Client: The target is ribosome modulation factor from Paenarthrobacter: MSPTLSNAEILRCQQEGYNAYLEGKQPRACPYKLGTPEGEAMGDAWFRGYAASKTDRAKANKASEQTGSQ

The starting antibody Fv is: VH: EVQLVESGGGLVQPGGSLRLSCAASGFTLSNYYIHWVRQAPGKGLEWLGEIFARYGTIDYADSVKGRFTISADTSKNTAYLQMNSLRAEDTAVYYCARSESAADEQGFNYWGQGTLVTVSS VL: DIQMTQSPSSLSASVGDRVTITCRASQDVGSYLAWYQQKPGKAPKLLIYSASSLQSGVPSRFSGSGSGTDFTLTISSLQPEDFATYYCQQYYSSTITFGQGTKVEIK

Predicted structure:
């Protein structure tokens, strides 16, 4: 990946992916077209955010099960 | 030039297994959705599932969950459909197709020519 | 799964006629809808994506409209090469589904 987006742009894409999971969207909702270094960087950031959001939800659910609450 | 070529179809007995290949050329397979779609003789199109290899996401139609597995080998630029516990109703032409990663462009814009799978006793 | 229902199942029309095919989704799919043409013995060909966007290389006599649950494919002036079966498809949900098809026959 030769060209780099600004940190702000990467964080924006990552936050969009994080929020997409919270909103119940599927991975197919990613708006970024791959095939260029910039598109791949934005897509990669979006999917990192999506995966992190999914992991955070799974951790919250596991914590609830361990304490006996729902 | 973008091309998809299915292979591996043939005659198989009920309960048997078969692996189909979708060889891609002219593009990097892992940057696109690759779909499997089948069409029974005289019937309509049925989506079976998809893979986005770059991000490791895979989804299946309910009708084939547990019997079919989609995978990809990015070093060979090829996707696969492993079909197990085959039934007569799985007899169809099997296509692979490509769609864009971007949500607003995800029509299946390239298709292979299909490979015939016949399941009969 | 989101069910996609096409109407009519088949139709006959003359060269030059305006042809309209409808597709109804069982749930709101926004504009995540595509139309395909398939001729006997051939793979499907994408005509329309995003409900109304014309795929590159498709003649301008094809157009799509609608959003949500009700969609229409229109052929403004039917040509002899338009004899085919047409499918709608939603790609909104994780499980993609096609309509049952509409066969268009030339009189």
């Amino acid at each position: 990946m030769s060209p780099t987006l600004s940190n702000a742009e990467i964080l924006r894409c990552q936050q969009e992916g994080y929020n997409a999971y919270l909103e119940g969207k599927q991975p197919r909702a990613c708006p970024y077209k791959l095939g260029t270094p910039e598109g791949e960087a934005m897509g990669d950031a979006w999917f990192r955010g999506y995966a992190a959001s999914k992991t955070d939800r799974a951790k919250a659910n596991k914590a609830s099960e361990q304490t006996g609450s729902q | 030039e973008v091309q998809l070529v299915e292979s591996g179809g043939g005659l198989v007995q009920p309960g048997g297994s078969l692996r189909l290949s979708c060889a891609a050329s002219g593009f990097t397979l892992s940057n696109y959705y690759i779909h499997w779609v089948r069409q029974a003789p005289g019937k309509g199109l049925e989506w079976l599932g998809e893979i986005f290899a770059r991000y490791g996401t895979i989804d299946y139609a309910d009708s084939v969950k547990g019997r079919f597995t989609i995978s990809a080998d990015t070093s060979k630029n090829t996707a696969y459909l492993q079909m197990n516990s085959l039934r007569a109703e799985d007899t169809a032409v099997y296509y692979c197709a490509r769609s864009e990663s971007a949500a607003d462009e995800q029509g299946f814009n390239y298709w292979g020519q299909g490979t015939l799978v016949t399941v009969s006793s | 799964d989101i069910q996609m229902t096409q109407s009519p199942s088949s139709l006959s029309a003359s060269v030059g006629d305006r042809v309209t095919i409808t597709c109804r989704a069982s749930q709101d799919v926004g504009s995540y809808l595509a139309w395909y043409q398939q001729k006997p013995g051939k793979a499907p060909k994408l005509l329309i994506y995003s409900a109304s966007s014309l795929q590159s290389g498709v003649p301008s006599r094809f157009s799509g409209s609608g959003s949500g649950t009700d969609f229409t494919l229109t052929i403004s002036s039917l040509q002899p090469e338009d004899f085919a079966t047409y499918y709608c498809q939603q790609y909104y949900s994780s499980t993609i589904t096609f309509g049952q098809g509409t066969k268009v026959e030339i009189k």

Consultant: Every structure and binding effect discussed here is a computational prediction rather than a measurement.

Client: Numbering each chain sequentially, with H: for heavy, L: for light and no prefix for the target, what comes of F to I at position H:52 and T to M at position H:57?

Consultant: Predicted affinity increases, making this variant the baseline. H:I52 only grazes L34, where phenylalanine rested, while H:57 trades contact with P27 for F47. The longer, greasier methionine may suit that aromatic surface, though neither edit is tested alone.

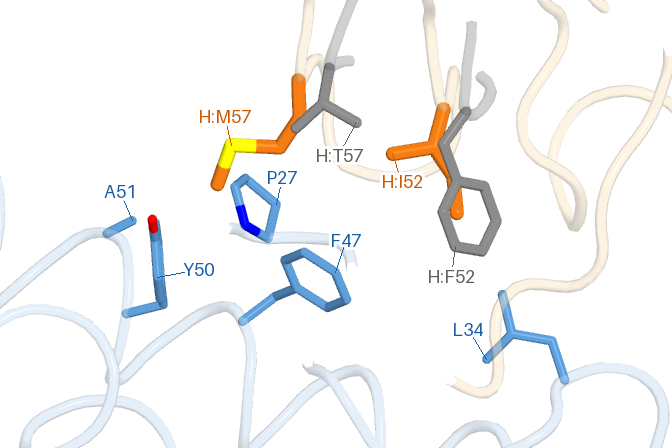
The H:52 and H:57 edits near P27, L34 and F47, with old side chains gray, new ones orange and target residues blue. Here and below, any dashes link polar atoms that lie close in one sampled model; the text follows the consensus of the predictions, so the two can differ.

Client: What about Y to E at position H:33, Y to V at position H:55 and S to D at position H:101?

Consultant: Predicted affinity decreases sharply, and the baseline stays. No reliable complex emerges. The original tyrosines cover R28, L34 and F47, and H:S101 hydrogen-bonds to the target backbone, so lost packing and buried charge are plausible causes.

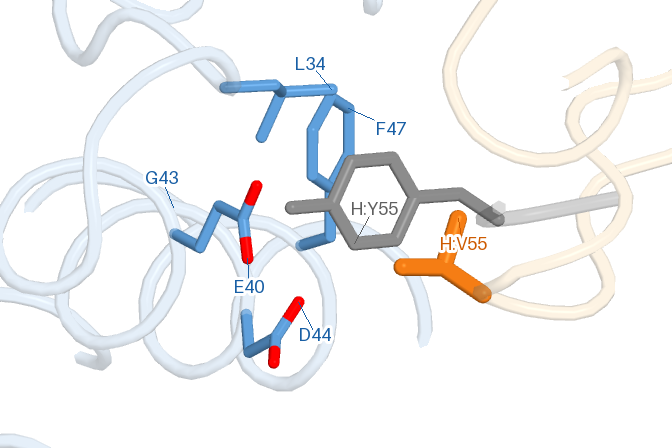
Y to V at position H:55, beside L34, D44 and F47.

Client: And N to Q at position H:31, R to K at position H:54 and Y to F at position L:91?

Consultant: Predicted affinity decreases, so these are dropped. H:Q31 gains a hydrogen bond to E40, and L:91 keeps its backbone bond to R28. However, H:K54 pairs only with D44, whereas arginine's broad charged group also reaches E40, which may explain the loss.

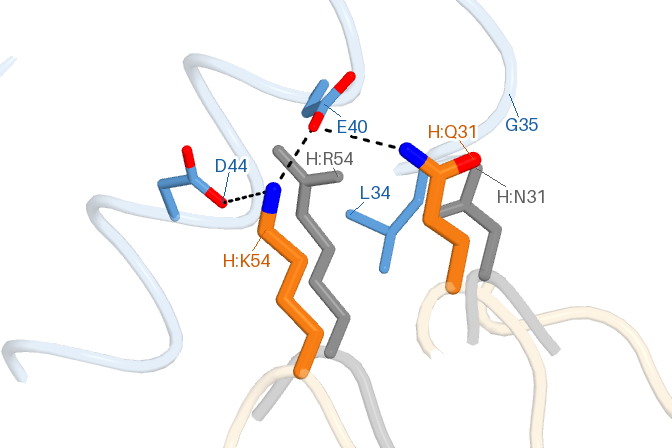
The H:31 and H:54 edits near L34, E40 and D44.

Client: How about Y to N at position H:33, Y to F at position H:55 and S to V at position L:94?

Consultant: There is a large decrease in predicted affinity, and nothing is kept. H:N33 hardly reaches R28 and loses tyrosine's bonds to the P27 and R28 backbone. H:F55 retains most packing but no longer hydrogen-bonds to D44. A new backbone bond from L:V94 to R28 apparently cannot compensate.

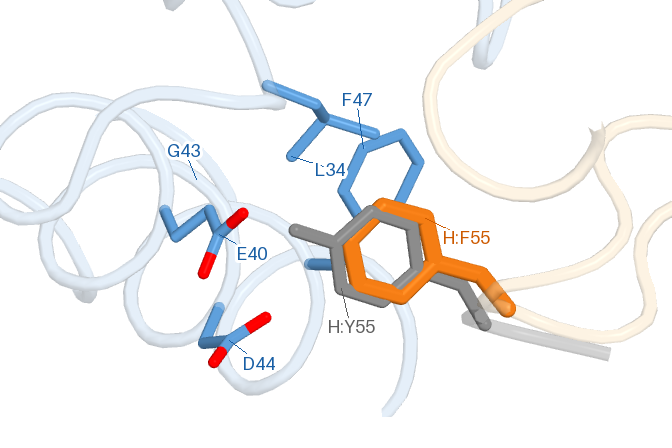
Y to F at position H:55, beside L34, D44 and F47.

Client: What follows from N to L at position H:31 and Y to F at position H:33?

Consultant: Predicted affinity increases, and both edits join the baseline. H:31 still lies against L34, now with a matching nonpolar side chain. H:F33 gives up its hydrogen bonds but rests on P27 and R28, suggesting that the ring matters more than the hydroxyl.

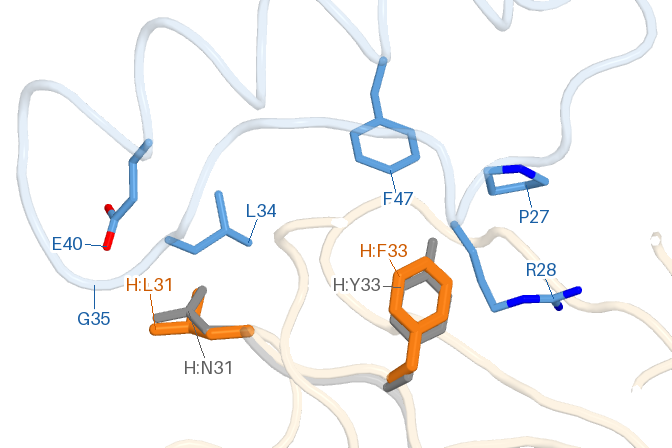
The H:31 and H:33 edits near P27, R28 and L34.

Client: And L to V at position H:29, I to L at position H:52 and A to S at position H:102?

Consultant: Predicted affinity decreases, so the baseline holds. H:29 has no lasting target contact either way, H:L52 gains F47, and H:S102 bonds to the P31 backbone. H:M57 loses A51, but the contacts offer no clear explanation.

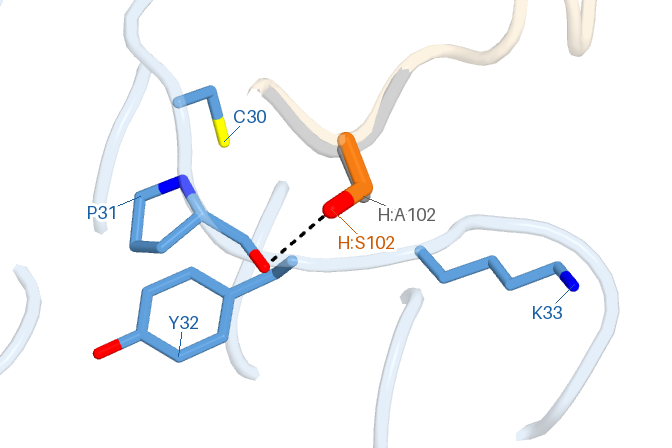
A to S at position H:102, beside P31 and K33.

Client: What about F to Q at position H:33, R to N at position H:54 and S to K at position L:93?

Consultant: Predicted affinity decreases steeply, and the variant is set aside. Its placement is uncertain, but it removes the ring against P27 and R28 and the charge pairing with E40 and D44. Either could matter.

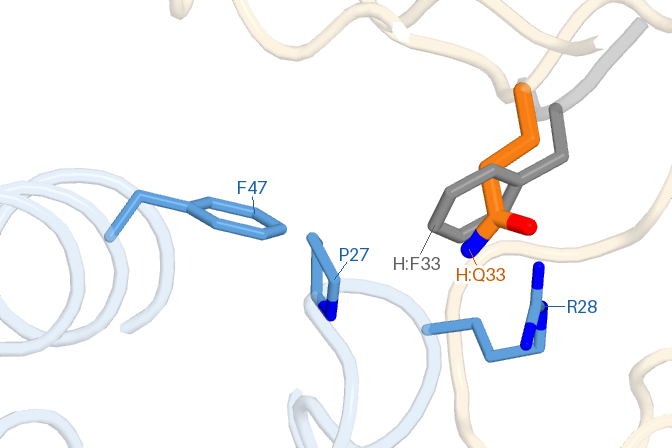
F to Q at position H:33, beside P27, R28 and F47.

Client: How do M to I at position H:57, Y to M at position L:91 and Y to L at position L:92 fare?

Consultant: Predicted affinity increases, giving a new baseline. H:I57 keeps P27 and A51 and exchanges F47 for Y50, while H:F33 and H:I52 now meet F47. The light-chain contacts are unchanged, and H:L31 eases off L34. A closer fit around F47 may be responsible, but no single edit can be credited.

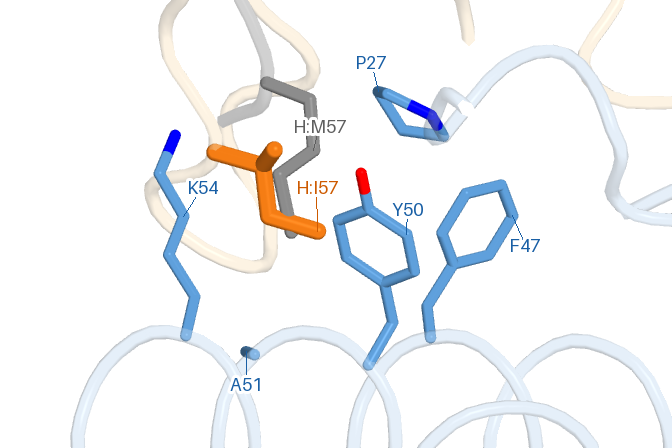
M to I at position H:57, beside P27, F47, Y50 and A51.

Client: And Y to W at position H:55, I to G at position H:58 and E to L at position H:100?

Consultant: A large decrease in predicted affinity rules these out. Without a dependable structure, I can only suggest that tryptophan crowds the site by D44, or that glycine loosens the backbone bonded to K54. H:E100 merely brushes K33 in the baseline.

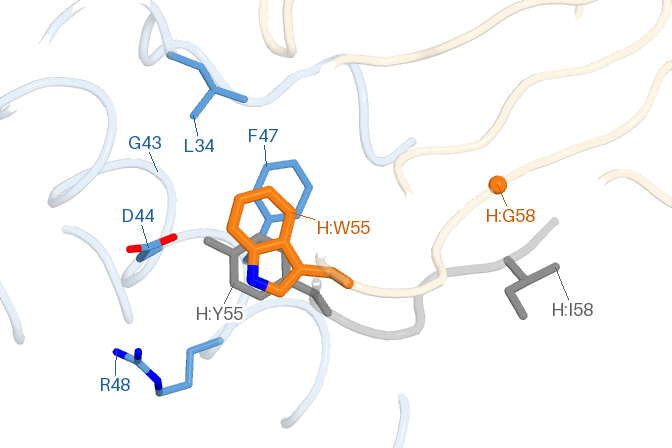
The H:55 and H:58 edits, with L34, D44 and F47.

Client: What of L to T at position H:31, Y to F at position H:55 and S to H at position L:93?

Consultant: Predicted affinity is essentially unchanged, and the baseline stays. H:T31 regains L34, and L:H93 preserves the backbone bond to R28. H:F55 keeps its packing without bonding to D44, so that hydroxyl looks dispensable here. This hints that H:N33 drove the earlier loss involving H:F55.

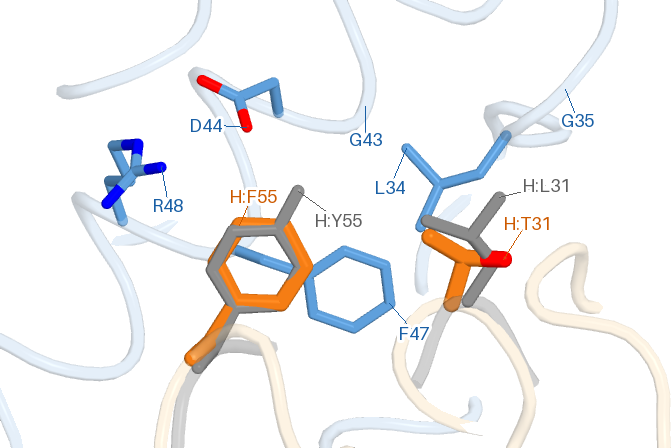
The H:31 and H:55 edits near L34, D44 and F47.

Client: What happens with F to Y at position H:33 and M to Y at position L:91?

Consultant: Predicted affinity decreases, and neither reversion is kept. H:Y33 recovers its bonds to the P27 and R28 backbone, but both it and H:I52 lose F47. L:91 bonds as before. Nonpolar packing may be worth more here than those hydrogen bonds.

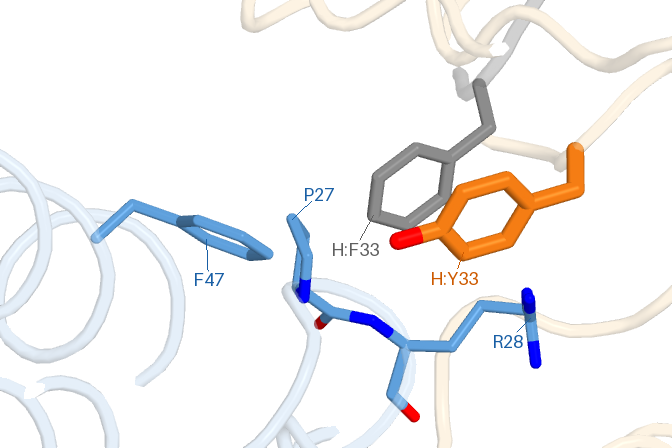
F to Y at position H:33, beside P27, R28 and F47.

Client: And R to Y at position H:54, E to R at position H:100 and S to T at position H:101?

Consultant: Predicted affinity decreases greatly, leaving the baseline in place. H:Y54 bonds to R48 but forfeits the salt bridges to E40 and D44, a likely cost. H:R100 finds no stable partner, and H:T101 loses the bond to the L34 backbone as neighboring loop contacts shift.

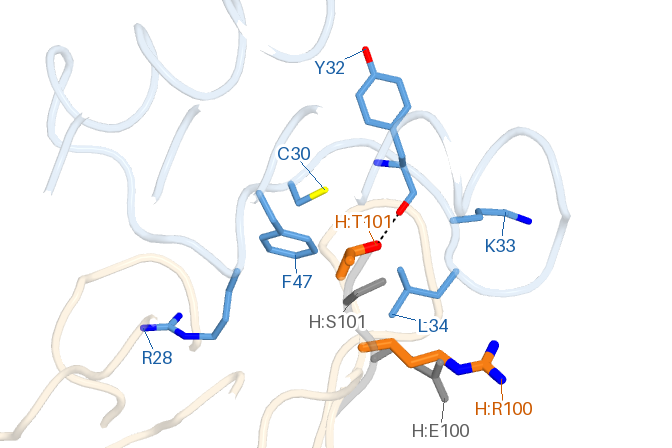
The H:100 and H:101 edits near Y32, K33 and L34.

Client: How about E to P at position H:50 and R to I at position H:54?

Consultant: Predicted affinity decreases sharply, so both are discarded. No bound arrangement is trustworthy. Neither replacement can form the original salt bridges, from H:50 to R28 and from H:54 to E40 and D44, and proline may also distort the strand.

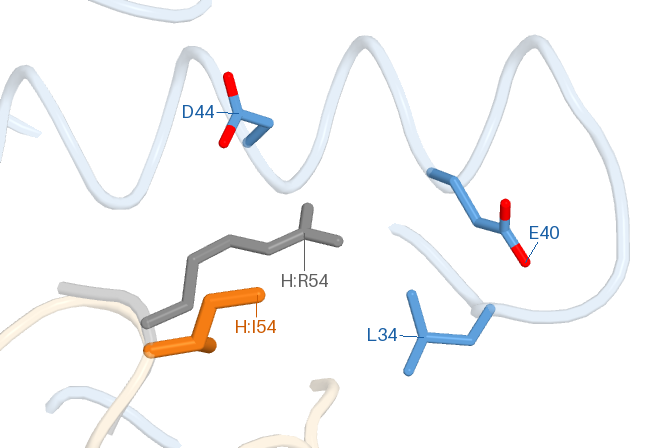
R to I at position H:54, beside E40 and D44.

Client: What about Y to W at position H:55 and I to M at position H:57?

Consultant: This pair decreases predicted affinity and is not adopted. H:W55 still bonds to D44 but leaves R48, while H:M57 trades Y50 and A51 for F47. H:F33 and H:I52 lose F47, and H:I58 loses its bond to K54, suggesting a disturbed fit.

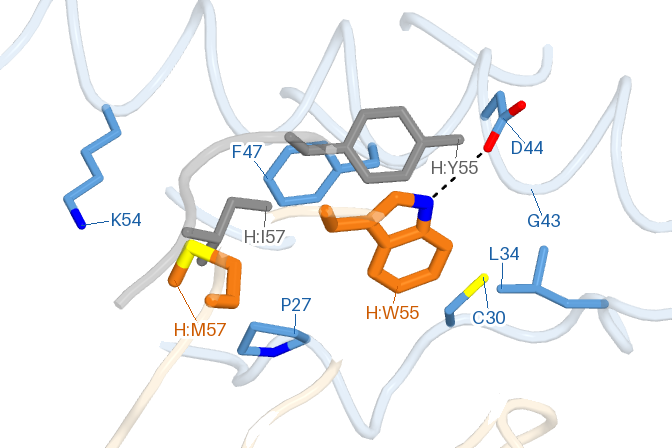
The H:55 and H:57 edits near P27, D44 and F47.

Client: And S to Y at position L:93 with I to D at position L:96?

Consultant: Predicted affinity decreases heavily, and the baseline stands. L:Y93 meets K25 and moves its backbone bond from R28 to Q26. L:D96 replaces packing against R28 with a salt bridge, while H:R54 loses D44. Since H:E50 already pairs with R28, another acid may cost more to bury than it returns.

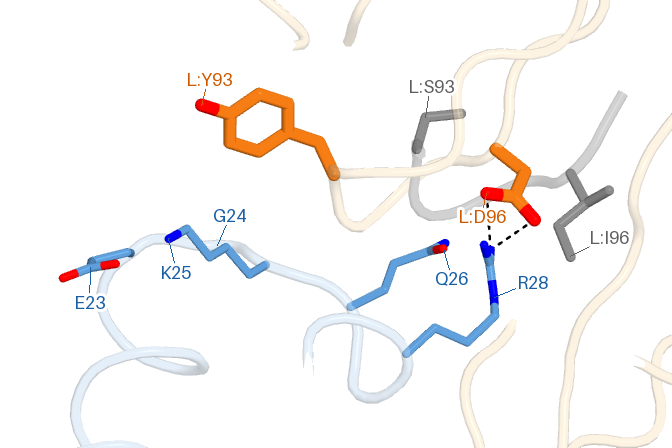
The L:93 and L:96 edits near K25, Q26 and R28.

Client: What do Y to W at position L:32 and M to Y at position L:91 do?

Consultant: Predicted affinity holds about level, so neither is carried forward. L:W32 reaches R28 and A29, which tyrosine does not steadily contact, without evident net benefit. L:91 still bonds to R28 through its backbone, which needs no particular side chain.

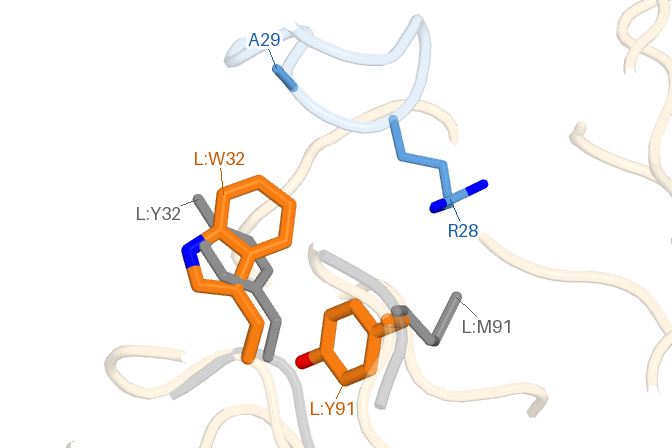
The L:32 and L:91 edits near R28 and A29.

Client: Which design is best overall?

Consultant: The baseline with H:L31, H:F33, H:I52, H:I57, L:M91 and L:L92, whose predicted affinity is far above the start: VH: EVQLVESGGGLVQPGGSLRLSCAASGFTLSLYFIHWVRQAPGKGLEWLGEIIARYGIIDYADSVKGRFTISADTSKNTAYLQMNSLRAEDTAVYYCARSESAADEQGFNYWGQGTLVTVSS VL: DIQMTQSPSSLSASVGDRVTITCRASQDVGSYLAWYQQKPGKAPKLLIYSASSLQSGVPSRFSGSGSGTDFTLTISSLQPEDFATYYCQQMLSSTITFGQGTKVEIK

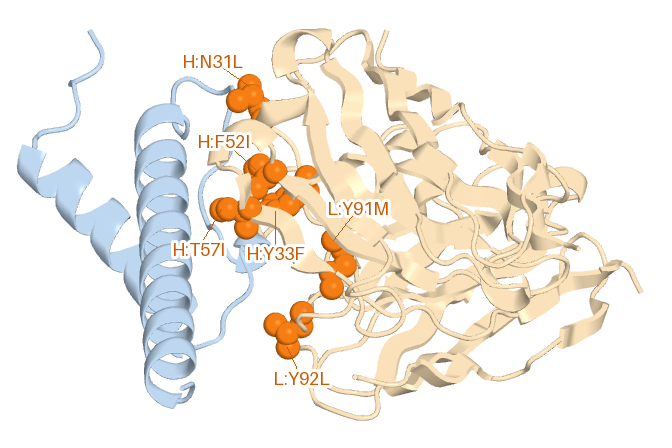
The whole final complex, with the target pale blue, the binder pale orange and side chains differing from the start as orange spheres.

Client: What does this target want from a binder?

Consultant: The predictions favor nonpolar cover over P27, F47, Y50 and A51, supplied by phenylalanine at H:33 and isoleucines at H:52 and H:57, plus tyrosine or phenylalanine at H:55. Around that patch, the favored design matches charges: H:R54 with E40 and D44, H:E50 with R28, H:D59 with K54 and H:E105 with K33. Small H:S101 and H:A103 bond to the target backbone, while nonpolar L:I96 and the light-chain backbone hold R28.

Because the edits come in groups, individual preferences remain inferences. Still, the predictions argue against replacing H:R54, removing the ring at H:33, putting valine or tryptophan at H:55, or adding an acid at L:96. They give little reason to sacrifice existing packing for a new polar contact.